Researcher: The target is a polynucleotide kinase PNKP phosphatase domain-containing protein from Actinomycetes, possibly just one domain of it: MTDAVIADLDGTLVDVSSILHHVTGDERDFAAFHSASRDCPPRPEVVEAVRAAHEQGRAVLVVTSREFVWRDLTLDWLQEHDVPYDQLVMRIVGDYRPDHVVKAEMLDQLEKDGYRVVEAWEDAEDIADLWCSRGIDVHVVG

The starting design is a 66-residue minibinder: SMNLDPKEEEELIKKLVPIIKEVYKEFGLEVRGVISSKMFNAIAKKAGYSDISSKVITKAIERIHQ

The predicted pose of the binder on its target:
């Protein structure tokens, strides 16, 4: 078992406040949202916390409901902002289930892979509740 | 990192379909839900690549669901 931390991406590592208009109106455009996220700044307090956890020997698991088609853009962003990570876990095409269902499955798979998740950063209240219910020490961002 | 013409891309997609099915089966999963770095690395390795475009992998998954 390897001690690990989870970091959510959009709204947690990535400050998406300037691009929320793509997905909060009547006509939601998730492709425009994800494309625009490439230029979004990091939340420095989250990135610094993740770096500190990694320096202390914890694995860093980036767990996001972004679809896998956005992997290359996501990897570019993580590299640009020097975010350490050991795993990136994404949703695949055609899975339209709610985020909390998908993220519960992601955690189940990470636990099977030998990670013991001790801490998480999350901006979504329902996902923070999920992590807390699984015994994870959660930092709510935002 | 990979720059394929349409014929090369189609050949890779055809090769990836059975590999993706095999990897998901090894993880005890249906081809849905999640993909981790570990699963992706296993797919790429079995296909003979160090990396594969996420768009090409996505097209292969879409092919499986057809």
């Amino acid at each position: 078992m390897t001690d690990a931390v989870i970091a959510d991406l959009d709204g947690t590592l990535v400050d998406v406040s300037s691009i929320l208009h793509h997905v909060t109106g009547d006509e939601r455009d998730f492709a425009a949202f994800h494309s625009a996220s490439r230029d979004c700044p990091p939340r420095p307090e989250v990135v610094e916390a993740v770096r500190a956890a990694h320096e202390q020997g914890r694995a860093v698991l980036v767990v996001t409901s972004r679809e896998f088609v956005w992997r290359d853009l996501t990897l570019d962003w993580l590299q640009e902002h020097d975010v350490p990570y050991d795993q990136l876990v994404m949703r695949i095409v055609g899975d339209y289930r709610p985020d909390h269902v998908v993220k519960a499955e992601m955690l189940d798979q990470l636990e099977k892979d030998g990670y013991r998740v001790v801490e998480a950063w999350e901006d979504a209240e329902d996902i923070a509740d999920l992590w807390c219910s699984r015994g994870i020490d959660v930092h709510v961002v935002g | 990192s990979m720059n394929l013409d349409p014929k090369e891309e189609e050949e890779l997609i055809k090769k990836l379909v059975p590999i993706i099915k095999e990897v998901y089966k090894e993880f005890g999963l249906e081809v849905r839900g999640v993909i981790s770095s570990k699963m992706f690395n296993a797919i790429a390795k079995k296909a003979g690549y160090s990396d594969i475009s996420s768009k090409v992998i996505t097209k292969a998954i879409e092919r499986i669901h057809q």

What does the site look like?

Modeller: A short binder strand, Val34 to Ser36, lies along the target's Gln87 to Arg91 strand. Binder Gly33, Ile35 and Ser37 form backbone hydrogen bonds with target Ile92, Met90 and Leu88. Two binder helices cover the target's nonpolar loop residues Phe68, Val69, Ile92 and Val93, with its Arg71 and Asp72 nearby. The structures, and the verdicts on whether binding rises, falls or holds, are all computed rather than measured.

Researcher: What happens with I61M? Binder Ile61 rests against target Ile92 and Val93.

Modeller: The mutant is predicted to bind more weakly, so the starting design remains the current lead. Met61 keeps target Ile92 but loses Val93, and binder Thr58 and Glu62 also lose some packing. Branched isoleucine probably fits this loop better than flexible methionine.

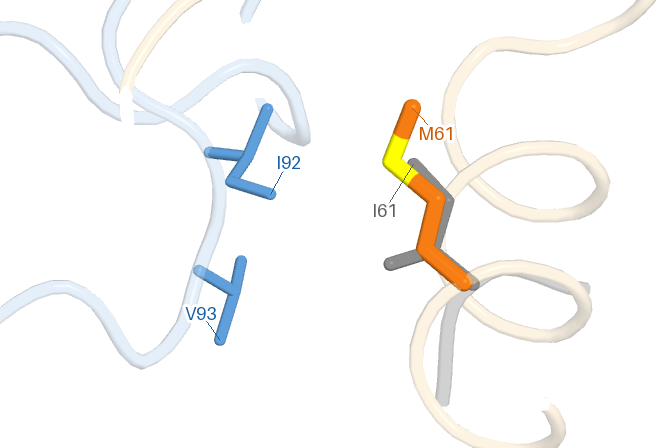
I61M beside target Ile92 and Val93, with the old side chain gray, the new one orange and target residues blue. Only one of the repeated predictions is pictured each time, with dashes for its possible hydrogen bonds; the text goes by what most predictions agree on, which may be fewer bonds.

Researcher: And F40Y? Binder Phe40 sits in a helix, against target Phe68 and Arg71.

Modeller: That gives a predicted gain, and the mutant becomes the current lead. Tyr40 touches the same residues, so the contacts don't explain the difference. Its hydroxyl may suit the partly polar surroundings of the arginine.

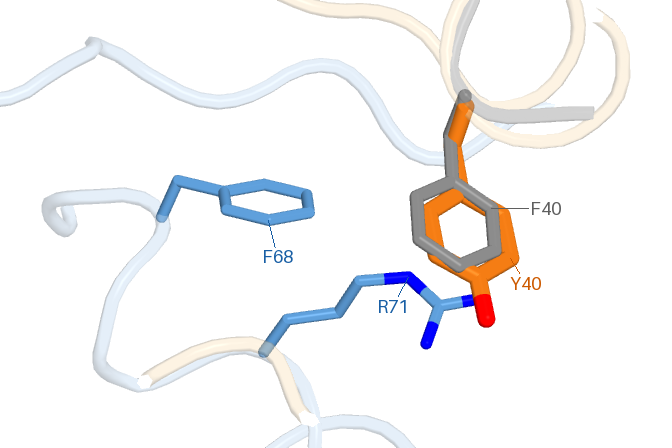
F40Y with target Phe68 and Arg71.

Researcher: What about S36T with S37F? Binder Ser36 touches target Val89, while Ser37 hydrogen-bonds to target Gln87 and Leu88.

Modeller: The pair brings a large predicted loss and is dropped. Thr36 still touches target Val89. Phe37 spreads over target Leu75 and Tyr85 through Leu88, but both the side-chain and backbone hydrogen bonds to Leu88 disappear. The ring may disrupt the end of the strand pairing, though neither change is seen alone.

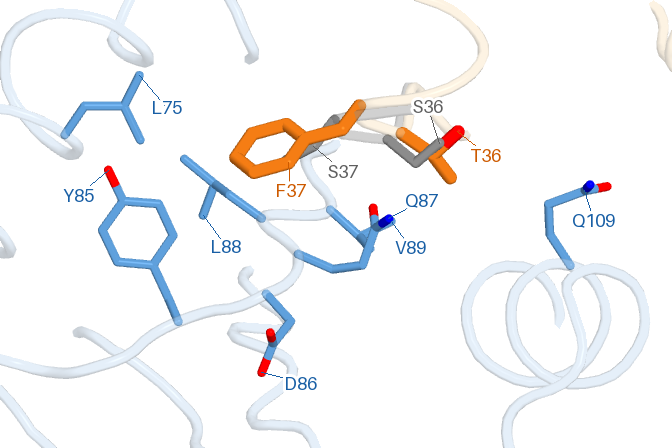
S36T and S37F with target Leu75 and Tyr85 through Val89.

Researcher: How does K38R fare? In the current lead, binder Lys38 bonds through its backbone to target Gln87.

Modeller: Predicted binding is about the same, so lysine stays. Arg38 keeps that bond and forms a salt bridge with target Asp113. Lysine makes that bridge in the starting design, so arginine may offer little new.

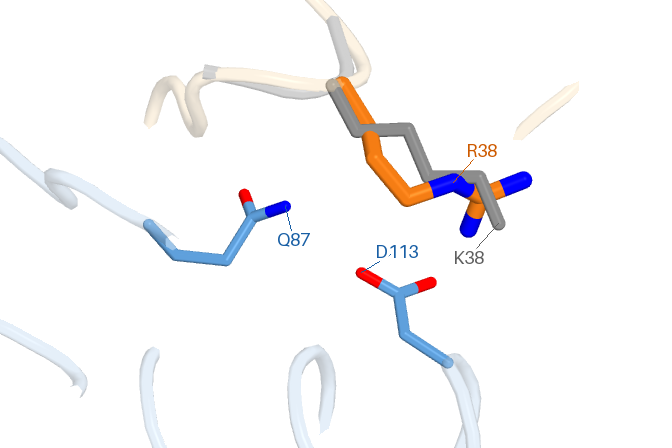
K38R with target Gln87 and Asp113.

Researcher: Take D5T with D51Y, both in binder loops. Asp5 has no steady target contact, and Asp51 now only grazes target Arg71.

Modeller: The predicted effect is positive, and both changes enter the current lead. Thr5 makes no steady contact either, while Tyr51 lies against target Asp72 and hydrogen-bonds to it. Replacing a negative charge with a hydrogen-bond donor near that aspartate plausibly helps, though a contribution from Thr5 can't be excluded.

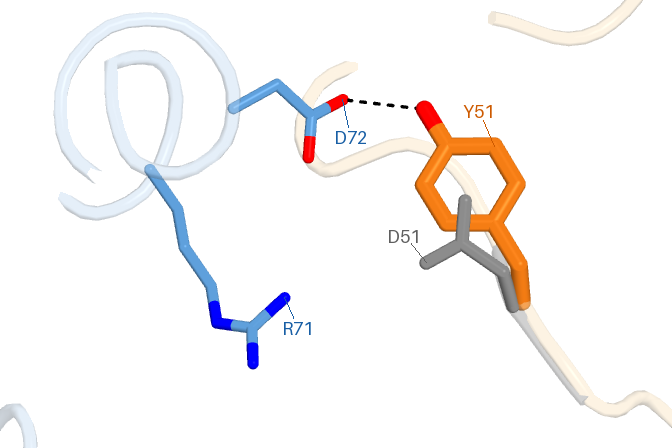
D51Y with target Arg71 and Asp72.

Researcher: What does I35W do? Ile35, on the binder strand, contacts target Phe68, Met90 and Ile92.

Modeller: It is predicted to impair binding severely, so Ile35 stays. Trp35 keeps the backbone bond to target Met90 but trades Ile92 for Arg71 and Leu88, and binder Tyr40 loses target Phe68. The bulky indole seems to crowd its neighbours in the middle of the interface.

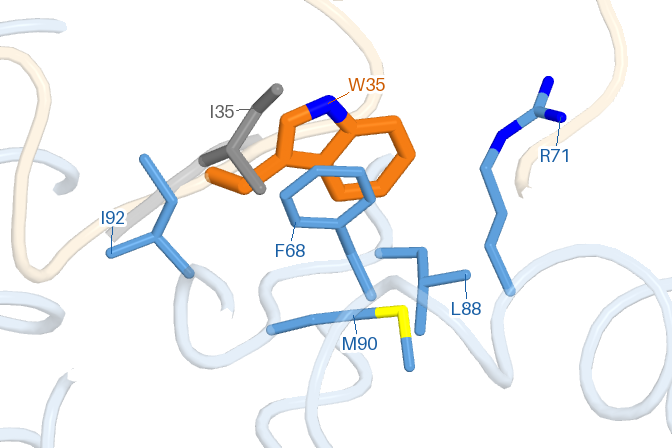
I35W among target Phe68, Arg71, Leu88, Met90 and Ile92.

Researcher: And S53A with I57A? Binder Ser53 brushes target Asp72, and Ile57 leans from its helix onto target Phe68.

Modeller: This mutant is predicted to bind far more weakly and is set aside. Both alanines keep those partners, so the contacts alone don't account for it. Alanine probably covers the target's Phe68 less fully than isoleucine, but losing the serine could matter too.

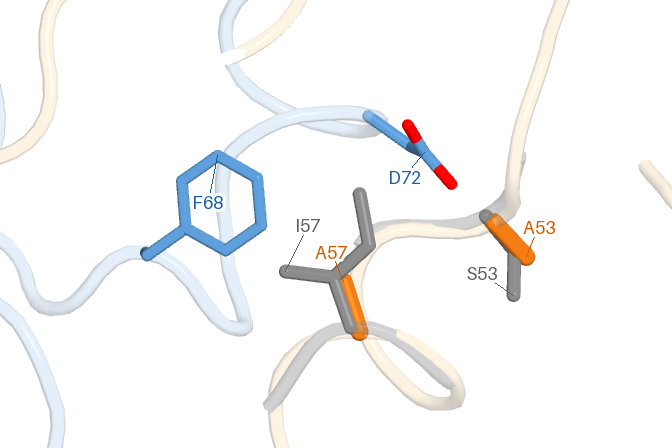
S53A and I57A with target Phe68 and Asp72.

Researcher: What about V34K? Binder Val34 points from the strand toward Glu105 and Met106 on a target helix.

Modeller: The predicted loss is large, and valine is kept. Lys34 reaches among target residues including Val89, Met90, Val102 and Met106, and bonds to the backbone of target Thr64. Binder Ile35 and Ser36 lose some packing. Burying a charge in such nonpolar surroundings likely costs more than the hydrogen bond returns.

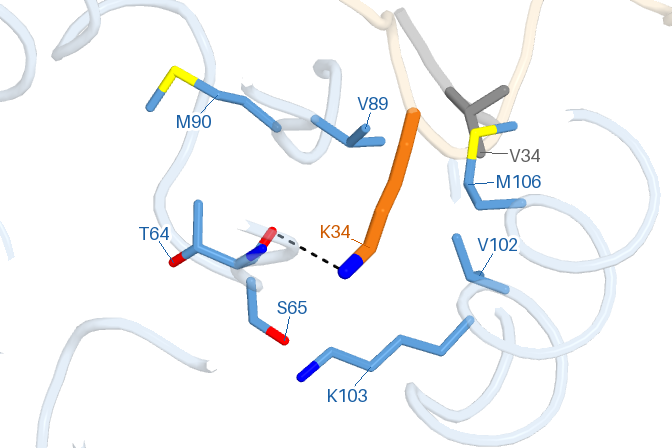
V34K among target Thr64, Val89, Met90, Val102, Lys103 and Met106.

Researcher: Consider Y40W with S54V. Binder Tyr40 and Ser54 both touch target Phe68 and Arg71, and Ser54 also hydrogen-bonds to target Val69 and Asp72.

Modeller: The predicted effect is neutral, and neither change is carried forward. Trp40 additionally reaches target Leu88 and Met90. Val54 keeps the serine's packing without its hydrogen bonds, and binder Tyr51 no longer lies against target Asp72. Added packing may offset those losses, but the separate effects are unknown.

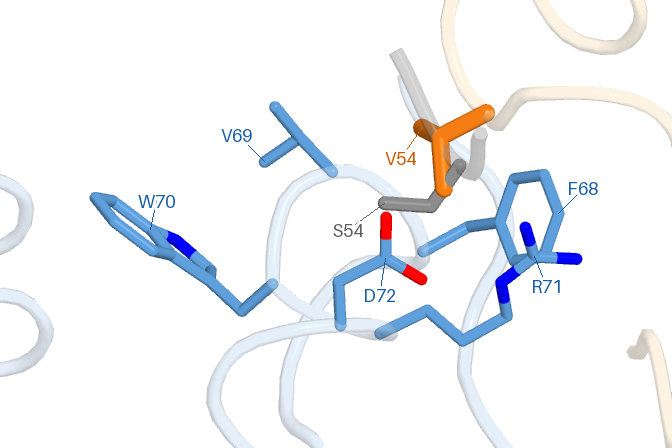
S54V with target Phe68 through Asp72.

Researcher: How about E62T? Binder Glu62, on a helix, lies against target Val93.

Modeller: Binding is predicted to hold steady, and Glu62 stays. Thr62 only skims target Val93, which suggests this contact contributes little.

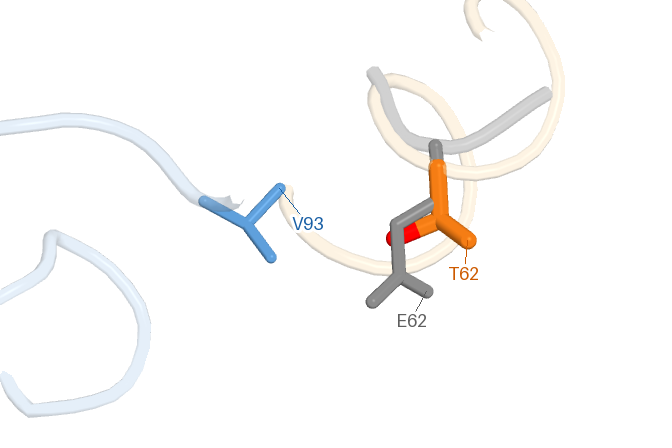
E62T beside target Val93.

Researcher: And T58M? Thr58, on the same binder helix, touches target Val69 and Val93.

Modeller: The predicted effect is strongly negative, so threonine remains. Met58 touches both valines too, leaving no clear explanation in the contacts. The space between them may suit only a compact side chain.

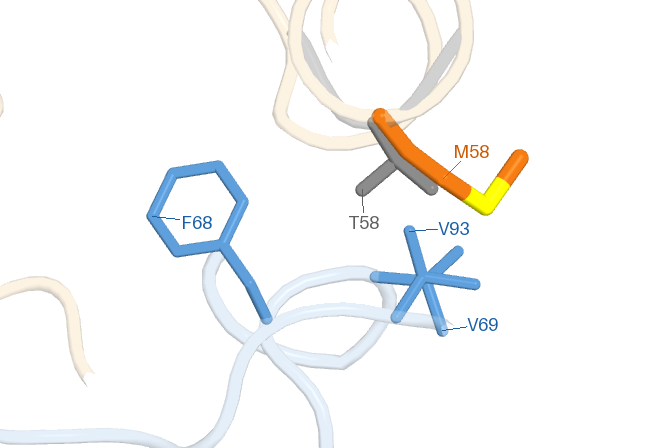
T58M with target Phe68, Val69 and Val93.

Researcher: What comes of R32I? Arg32, in a binder loop, sits near the like charge of target Arg97.

Modeller: There is no appreciable predicted difference, and the current lead stands. Ile32 removes the charge and makes only glancing contact with target Ile92 and Asp95. Any repulsion between the arginines is probably mild.

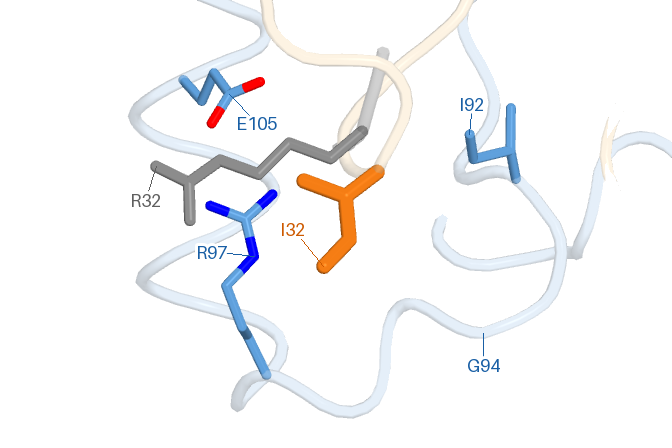
R32I with target Ile92, Gly94, Arg97 and Glu105.

Researcher: And V31I with R32P? Binder Val31 just grazes target Ile92, and Arg32 is still near target Arg97.

Modeller: The mutant is predicted to bind about as well as the current lead and isn't adopted. Ile31 remains marginal. Pro32 settles against target Ile92, Gly94 and Asp95, while binder Gly33 loses its hydrogen bond to that aspartate. This loop seems able to exchange contacts with little net effect.

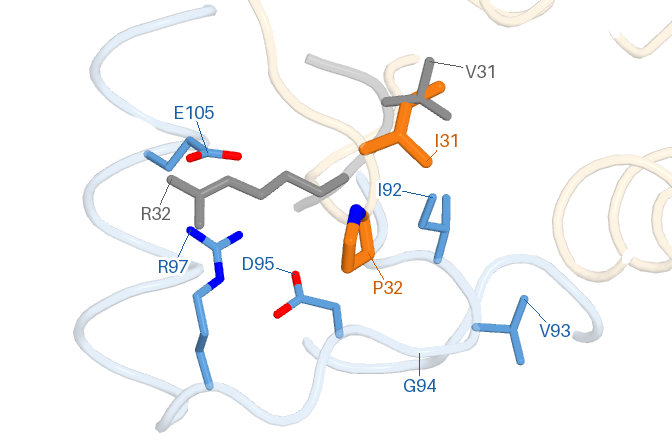
V31I and R32P with target Ile92 through Asp95, and Arg97.

Researcher: What does K38R do now that the current lead carries Thr5 and Tyr51? Binder Lys38 still bonds through its backbone to target Gln87.

Modeller: Predicted binding is again essentially unchanged, and lysine stays. Arg38 forms the same salt bridge with target Asp113. Competition from water may limit what that charge pair is worth.

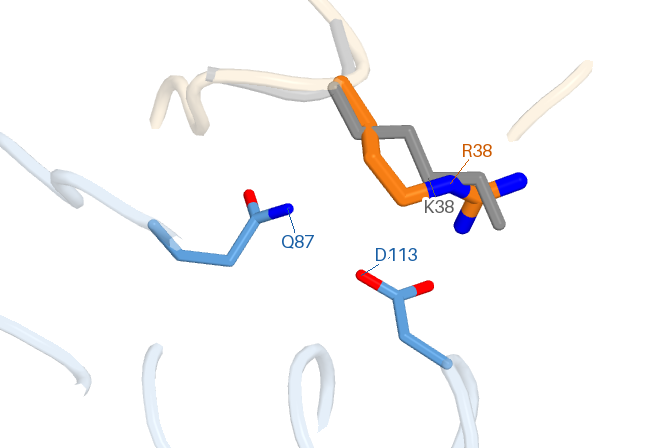
K38R beside target Gln87 and Asp113.

Researcher: How does V31S with Y51A fare? Binder Val31 lightly touches target Ile92, and Tyr51 rests on target Asp72 and hydrogen-bonds to it.

Modeller: Together they are predicted to impair binding greatly, and both are discarded. Ser31 still brushes target Ile92, but Ala51 has no steady contact, and binder Gly33 loses its bond to target Asp95. That fits a useful role for Tyr51, although the serine may also unsettle its own loop.

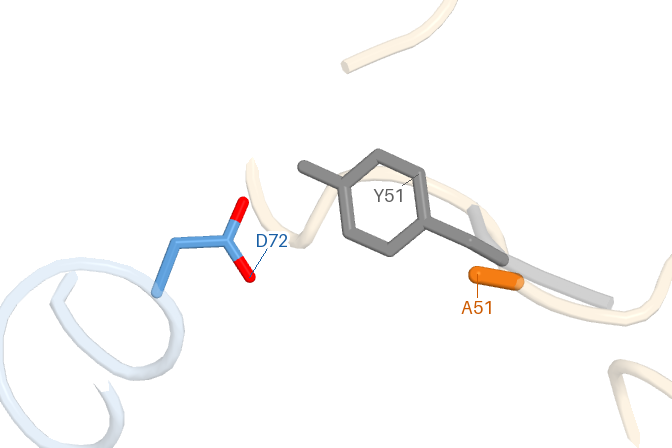
Y51A beside target Asp72.

Researcher: What about V34F? Binder Val34 contacts target Glu105 and Met106.

Modeller: This mutant is predicted to bind more tightly and becomes the current lead. Phe34 keeps both partners and adds target Val89 and Gln109, though binder Ile35 loses its packing against target Met90. The ring probably fills the space between the target's strand and helix without burying a charge as lysine would.

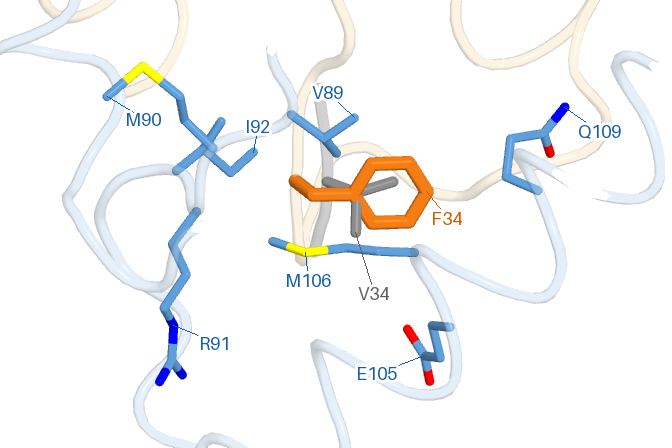
V34F among target Val89, Met90, Glu105, Met106 and Gln109.

Researcher: Which design ranks best overall?

Modeller: The one carrying D5T, V34F, F40Y and D51Y, which shows a large predicted gain over the start and a confidently modelled interface: SMNLTPKEEEELIKKLVPIIKEVYKEFGLEVRGFISSKMYNAIAKKAGYSYISSKVITKAIERIHQ

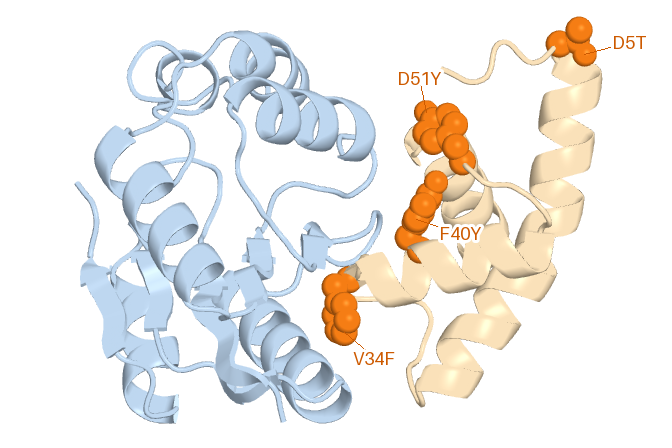
The whole final complex, with the target pale blue, the binder pale orange and side chains that differ from the start as orange spheres.

Researcher: So what does this target want from a binder?

Modeller: The predictions favor backbone pairing along the target's strand, with an uncharged aromatic ring at binder position 34, isoleucine at 35 and probably a small hydrogen-bonding serine at 37. They favor tyrosine at 40 against target Phe68 and Arg71 and, judging from paired changes, tyrosine at 51 beside target Asp72. Over the target's nonpolar loops they favor branched side chains: binder Thr58, Ile61 and probably Ile57.

They argue against lysine at binder position 34, tryptophan at 35 and methionine at 58 or 61, and less certainly against a bulky ring at 37 or alanine at 51 or 57. Positions 32, 38 and 62 tolerate the substitutions seen here. Touching more target residues is not enough: the predictions favor side chains that fit the available space and match its polarity.